# Side-chain replacements in a minibinder against RsfS

A tryptophan on a β-strand marked the binding site on ribosomal silencing factor RsfS from a Myxococcales bacterium. Around it lay leucines, tyrosines and several acidic side chains, which a 92-residue minibinder met mainly with its first strand and second helix. None of these binders was made or assayed; all structures and binding effects were computed.

Target sequence: MTSPTAPTPDTTDAPNQAADDTARRTALQIVGAALDKKAVNAQIVDVRGKVDYCDYVVVMSGRSDRQVTAITKGIDRDLREKHGVRPLGVEGLAQARWVLMDFGDVIVHVFHDEVRGYYDLEALWMDAPRVPYDAAPAD

Starting binder: MEVRLNPVFDENGKLVGASYELTYDEGGEEKTETLGFSDIVSVLPKLQPYELMDKMVIIYVQMRSMNAEEAKKFIEEIKKNPELLKKKRRRR

Predicted complex (target, then binder):
Amino acid sequence: MTSPTAPTPDTTDAPNQAADDTARRTALQIVGAALDKKAVNAQIVDVRGKVDYCDYVVVMSGRSDRQVTAITKGIDRDLREKHGVRPLGVEGLAQARWVLMDFGDVIVHVFHDEVRGYYDLEALWMDAPRVPYDAAPAD
Amino acid sequence: MEVRLNPVFDENGKLVGASYELTYDEGGEEKTETLGFSDIVSVLPKLQPYELMDKMVIIYVQMRSMNAEEAKKFIEEIKKNPELLKKKRRRR
């Protein structure tokens, strides 16, 4: 049995421009954690200059209420343990139809896949750039 | 103060509203109070579900920086002036 080690957050000494890069990095870390839990249809939307309440919106789906829960808990755990980042709030987990995770500069939506198409978030942000990410091959 | 967001869905699974549970300390006693919109769809009938979700998130995020009195006033102001939820997007 290996004892778990709580890693120190990996911080980079950088200027204010790197604080903007930190939000982008957090969004990428969120998608990485979500893909480990088999999240589907993930998008990172760059909303800087378009809204005041965050820098990035991350949208994804799980195929069942249990998978939505697993994705949400996986994101929470991985960001906390690997990156020292905690959400300010997590809502909607009891129903697991739409989960909101508030990471301050990053807002995460985890949808049950059956309702994702009805909630066409792409229409709201058609003009916003997307942040590319490295998607793991599906099994 | 803590705020919790409870989305409200109809029997078809469509988002129709929200409630916000405020928990705060008053005179050494913890208080819980529910604020919200019982029929936000009737106030903003042309919103797509994702637009409604976006406005609910904005309210949630803004209320996290408020005390309970400010949050109550904020919800009352939105109810009186629902146009505050129809703010146009701006490009820079």

That tryptophan was the target's W98. All replacements were in the binder, and each trial was built on, and compared with, the best design so far.

## Trial 1: L15V and Y50F

Binder loop residue L15 lay against target Y119 and formed a backbone hydrogen bond to it, while Y50, in the second helix, covered target Y119, D120, L121, A123 and L124. With L15V and Y50F, predicted binding was essentially unchanged, and the starting design stayed. V15 preserved the leucine's contacts, and F50 retained D120, L121 and L124, suggesting that the tyrosine hydroxyl was dispensable.

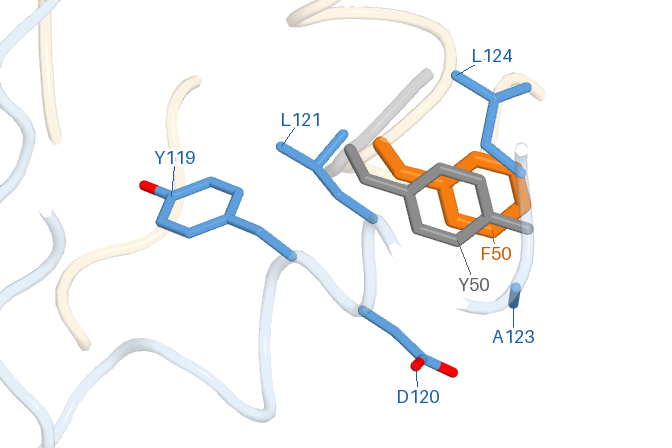
Y50F beside target Y119, D120, L121 and L124, with the old side chain gray, the new one orange and target residues blue. Only one of the repeated predictions is pictured each time, with dashes for its possible hydrogen bonds; a bond that most other predictions lack is treated as absent in the text.

## Trial 2: Y50W and R91D

Y50W enlarged the ring lying on the target's Y119–L124 stretch, and R91D reversed the charge of a binder loop residue with no steady target contact. The pair was predicted to be tolerated, without gain, and was not kept. W50 held the tyrosine's partners except Y119, and D91 only grazed target G49. Extra aromatic surface apparently offered little here.

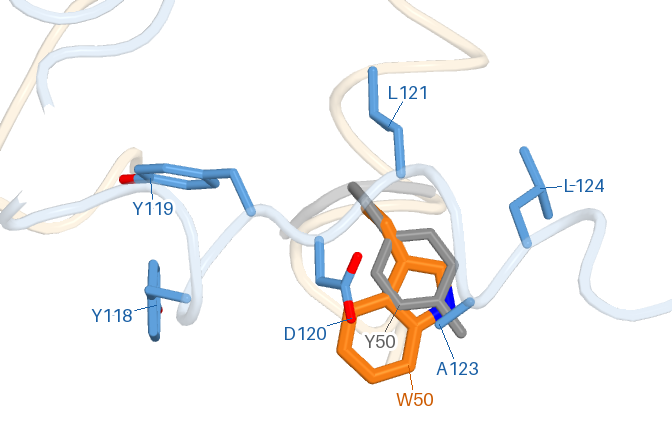
Y50W with target Y119, D120, L121, A123 and L124.

## Trial 3: L5F and P49L

In the binder's first strand, L5 touched target E91 and bonded to it through the backbone; helix residue P49 rested on target Y118 and Y119. The L5F and P49L variant ranked lower and was dropped. F5 kept E91 and reached W98, but L49 had no lasting contact, and binder M53 left Y119. Losing the proline's fit against the tyrosines may have outweighed the new aromatic contact.

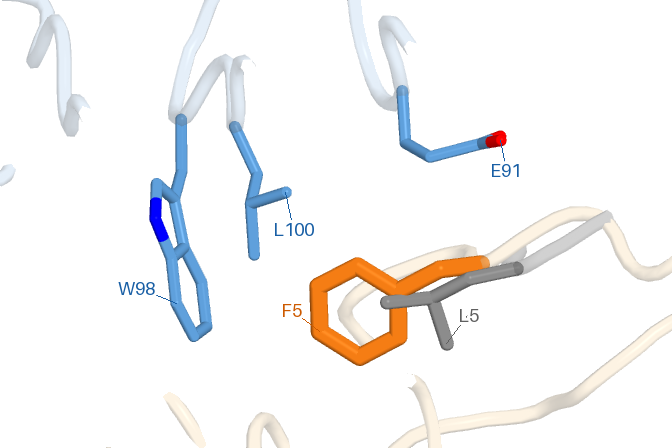
L5F with target E91, W98 and L100.

## Trial 4: R4Q and P49Y

R4Q neutralized a binder arginine that formed a salt bridge with target E91, and P49Y replaced the proline on target Y118 and Y119. The predicted effect was negative, so neither was retained. Q4 hardly reached E91. Y49 still met both tyrosines, but binder L15 lost its bond to Y119, and Y50 left target D120 and L121. The missing charge pair, the bulkier ring or both could have been responsible.

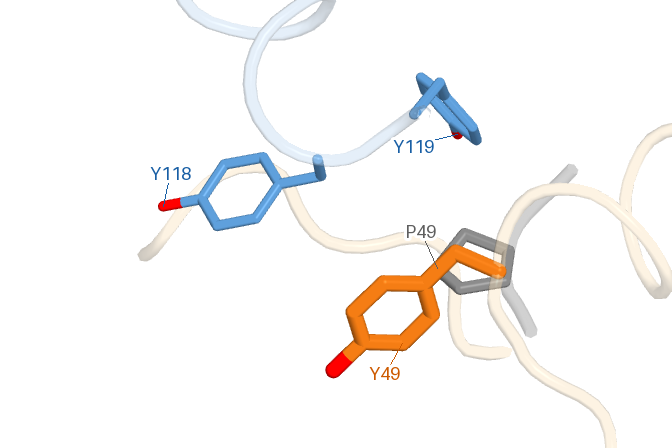
P49Y with target Y118 and Y119.

## Trial 5: G36S and Y50E

G36S altered a residue in the binder's third strand with no steady target contact, while Y50E put an acid in place of the ring on target Y119–L124. This variant was expected to be a stronger binder and became the best design so far. E50 lay against Y119, D120 and L121 and hydrogen-bonded to the D120 backbone, despite the nearby like charge. That bond may have helped, or serine, which generally suits strands better than glycine, may have steadied the fold.

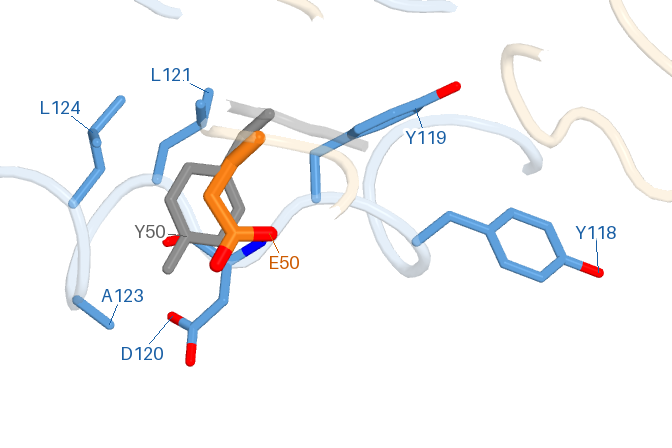
Y50E with target Y119, D120, L121 and L124.

## Trial 6: E50I and Y60N

E50I removed the binder carboxylate bonded to the target's D120 backbone. Y60N shortened a helix residue that hydrogen-bonded to target E91 and lay on L100. Together they were predicted to be severely damaging and were discarded. The binder could no longer be placed reliably on the target, leaving no contacts to explain the result or divide it between the replacements.

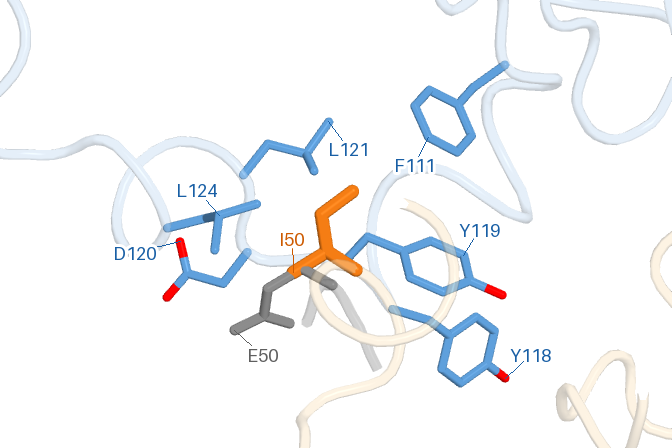
E50I, laid onto the earlier design's pose, with target Y119, D120, L121 and L124.

## Trial 7: R4K and D54P

Binder R4 paired with target E91, and helix residue D54 hydrogen-bonded to target Y53 and touched L124. With R4K and D54P, predicted binding was greatly reduced, and the pair was rejected. K4 lost the salt bridge despite keeping its charge, P54 only brushed the aspartate's partners, and binder E50 lost its bond to D120. Proline lacks the backbone NH that a helix needs, so local distortion probably added to these losses.

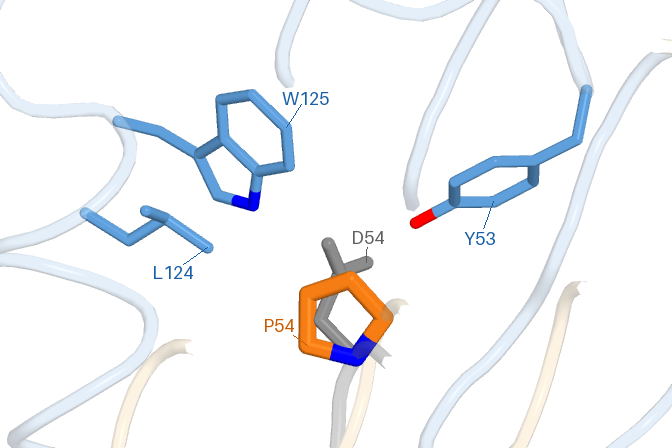
D54P with target Y53, L124 and W125.

## Trial 8: V57T and K87E

V57T added a hydroxyl at a binder helix position touching target W98 and L100; K87E reversed a loop charge with no steady target contact. The design ranked higher, and both replacements were carried forward. T57 kept L100 but gave up W98, and E87 stayed clear of the target. Elsewhere, binder P7, F9 and L15 gained contacts with target G92, Q95 and W98, respectively. Closer seating of that segment may explain the gain, though neither replacement was isolated.

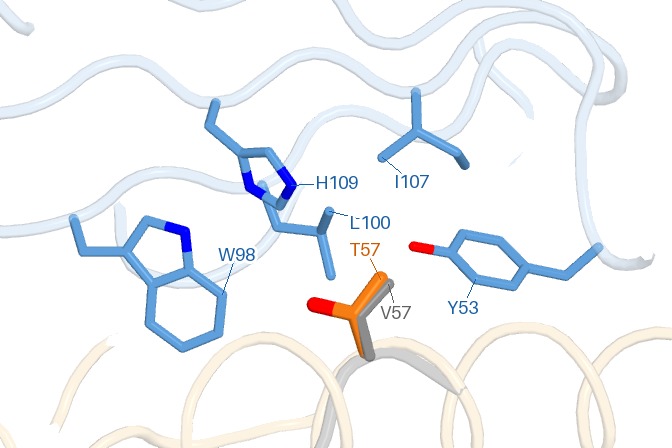
V57T with target Y53, W98, L100 and H109.

## Trial 9: V3L and L5P

Both V3L and L5P fell in the binder's first strand, where V3 skimmed target E91 and L5 made a backbone hydrogen bond to it. The variant was expected to be a much weaker binder and was set aside. L3 remained marginal, and P5 touched E91 without the bond. Binder R4 lost its salt bridge, and P7 its contacts with target G92 and Q95. Proline, unable to donate a backbone hydrogen bond, probably unsettled the strand.

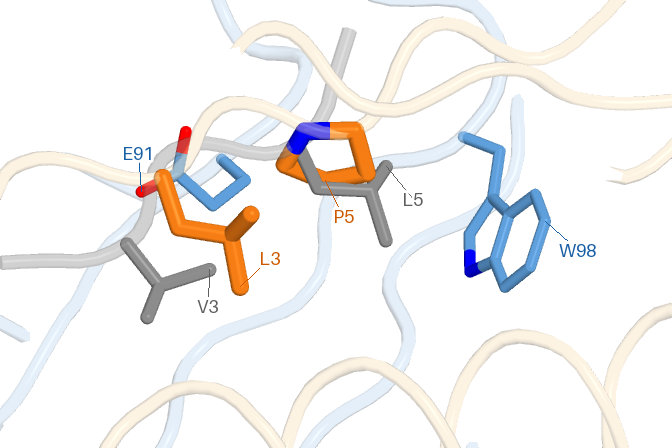
L5P and V3L with target E91 and W98.

## Trial 10: I58T and V61Y

Binder I58 rested on target Y53, while V61, a helical turn further along, lightly touched target Y53, D102 and I107. The predicted effect of I58T with V61Y was strongly negative, and neither was kept. Y61 and binder T57 now met Y53, but T58 scarcely did, and binder D54 left target L124. The large ring may have displaced the helix, although a cost from the polar threonine could not be excluded.

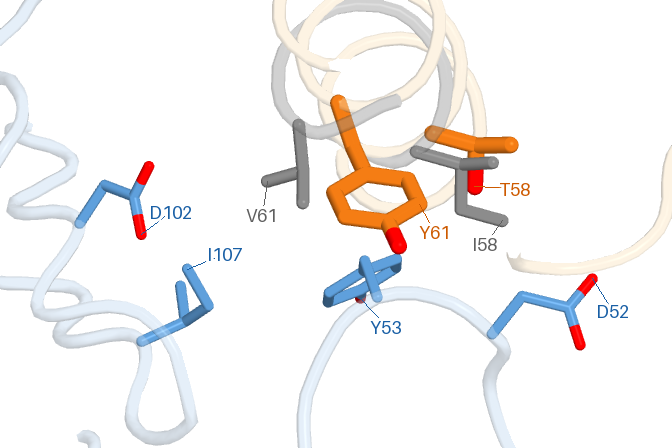
V61Y and I58T with target D52, Y53, D102 and I107.

## Trial 11: P45E and M53I

P45E replaced a proline in the binder's first helix that had no steady target contact. M53I changed the side chain nestled among target W98, H109, F111, Y119 and L121. Predicted binding was improved, making this the best design so far. I53 kept all those partners but H109, and E45 made no lasting contact. Binder F9 traded target Q95 for V115, L15 bonded to Y119, and D54 reached W125, while E50 lost Y119 and its D120 bond. The less flexible isoleucine may have suited this hydrophobic patch, but P45E could also have contributed.

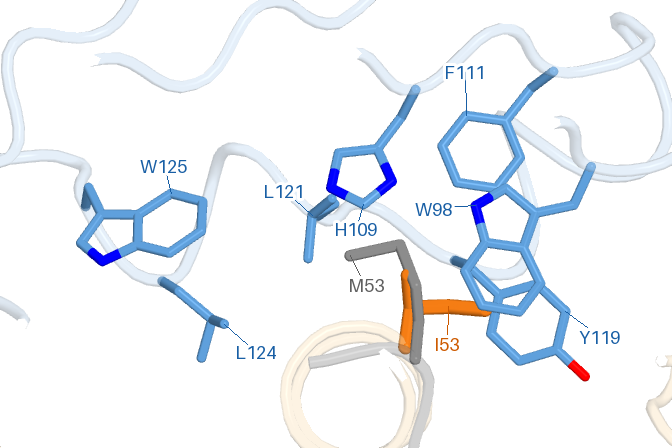
M53I with target W98, H109, F111, Y119 and L121.

## Trial 12: D10K and E50K

D10K and E50K made binder acids basic: loop residue D10 grazed target R97, and E50 by then rested on target L124. The variant ranked lower and was not adopted. K10 had no steady partner, whereas K50 touched target L121, A123 and L124 and bonded to Y119 backbone to backbone. Binder F9 shifted from V115 back to Q95. These contacts did not clearly explain the decline, though lysine near R97 may have been unfavorable.

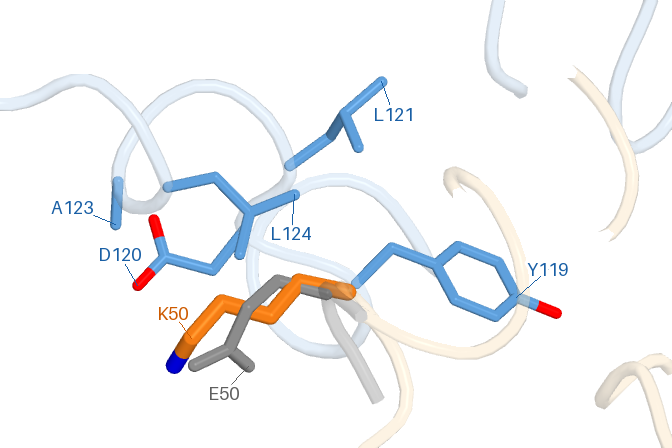
E50K with target Y119, D120, L121, A123 and L124.

## Trial 13: I58A and Y60D

I58A trimmed the binder side chain on target Y53, and Y60D replaced the ring that bonded to target E91 and lay on L100. Predicted binding was about level, so the best design so far stood. A58 still touched Y53, and D60 kept L100 but brought its negative charge near E91. Binder R64 lost its bond to the target L88 backbone. New contacts, from binder D10, L52 and V61 to target R97, Y119 and Y53 respectively, may have compensated.

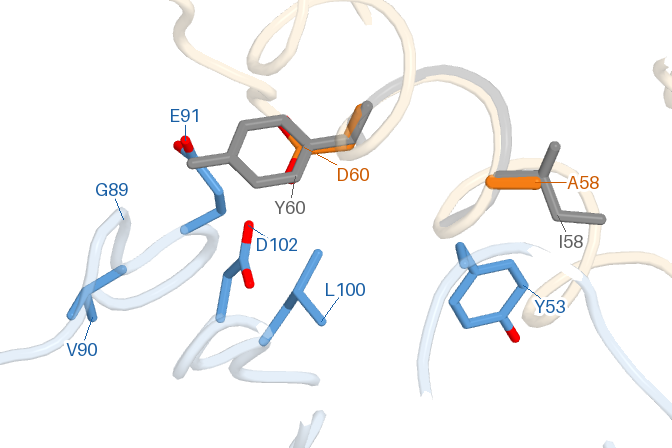
Y60D and I58A with target Y53, E91 and L100.

## Trial 14: P7N and G13R

Binder P7 lay on target G92 and W98, and loop residue G13 made a backbone hydrogen bond to target Y119. P7N and G13R were predicted to be tolerated but brought no advantage and were left out. N7 retained only W98, and R13 exchanged the Y119 bond for contact with target E114 and V115. Gains and losses apparently balanced.

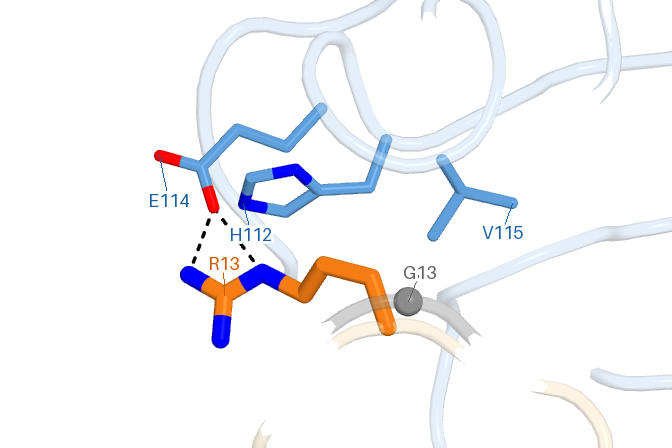
G13R with target H112, E114 and V115.

## Trial 15: R4Y and E51R

R4Y replaced the binder's salt-bridge partner for target E91, and E51R changed a helix residue that just reached target L124. Predicted binding was reduced, and the pair was dropped. Y4 made only slight contact with E91. R51 settled on L124, but binder E50 left it, P49 lost target Y119 and D54 lost W125. The broken salt bridge and shifted helix contacts were both plausible causes.

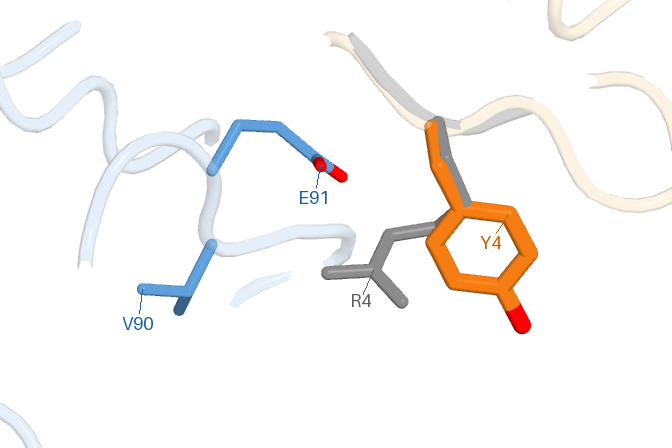
R4Y with target V90 and E91.

## Trial 16: R4K and I53P

R4K again changed the binder arginine paired with target E91, while I53P replaced the helix residue on target W98, F111, Y119 and L121. The variant ranked far lower and was discarded. K4 again formed no salt bridge, P53 lost Y119, and binder F9 and R92 left target V115 and D52, respectively. Proline probably disturbed the helix, but its effect could not be separated from the lysine's.

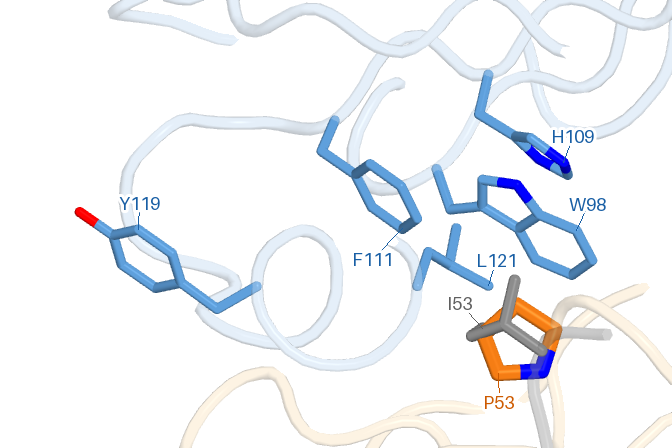
I53P with target W98, F111, Y119 and L121.

## The resulting design

The best design overall came from trial 11 and carried G36S, P45E, Y50E, M53I, V57T and K87E. It ranked far higher than the start, and its interface was predicted with confidence.

Final binder: MEVRLNPVFDENGKLVGASYELTYDEGGEEKTETLSFSDIVSVLEKLQPEELIDKMTIIYVQMRSMNAEEAKKFIEEIKKNPELLKEKRRRR

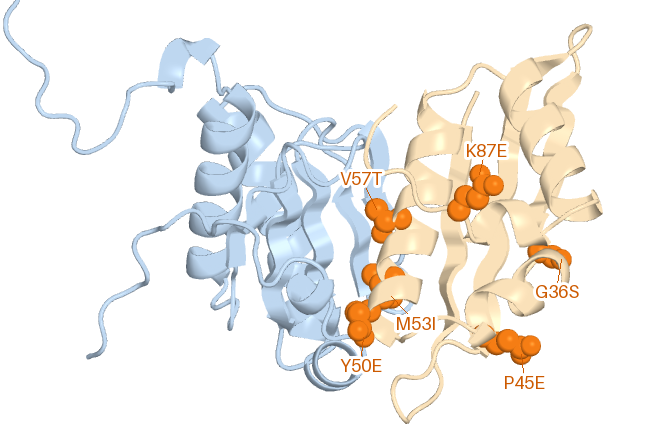
The whole final complex, with the target pale blue, the binder pale orange and side chains that differ from the start as orange spheres.

## What the predictions favored for this target

The predictions favored a hydrophobic center, with binder I53 on target W98, F111, Y119 and L121, and binder L5, P7, F9 and M56 also meeting W98. Small side chains suited the neighboring helix positions: proline at 49 against target Y118 and Y119, and threonine at 57 against L100 and H109.

Polar contacts framed this center. Target E91 took a salt bridge from binder R4 and a backbone hydrogen bond from L5. Every variant lacking R4 ranked lower, even with lysine, though each carried a second replacement. Binder D54 bonded to target Y53, and binder R64 paired with target D102, a contact never tested directly.

Other positions were more permissive. Binder position 50 accepted aromatic rings or glutamate, and the large side chains at 58 and 60 could be shortened together to alanine and aspartate with little predicted change. With the caution that all replacements came in pairs, the predictions argued against losing R4, enlarging the side chains at 49 or 61, and placing proline at strand position 5 or helix positions 53 and 54.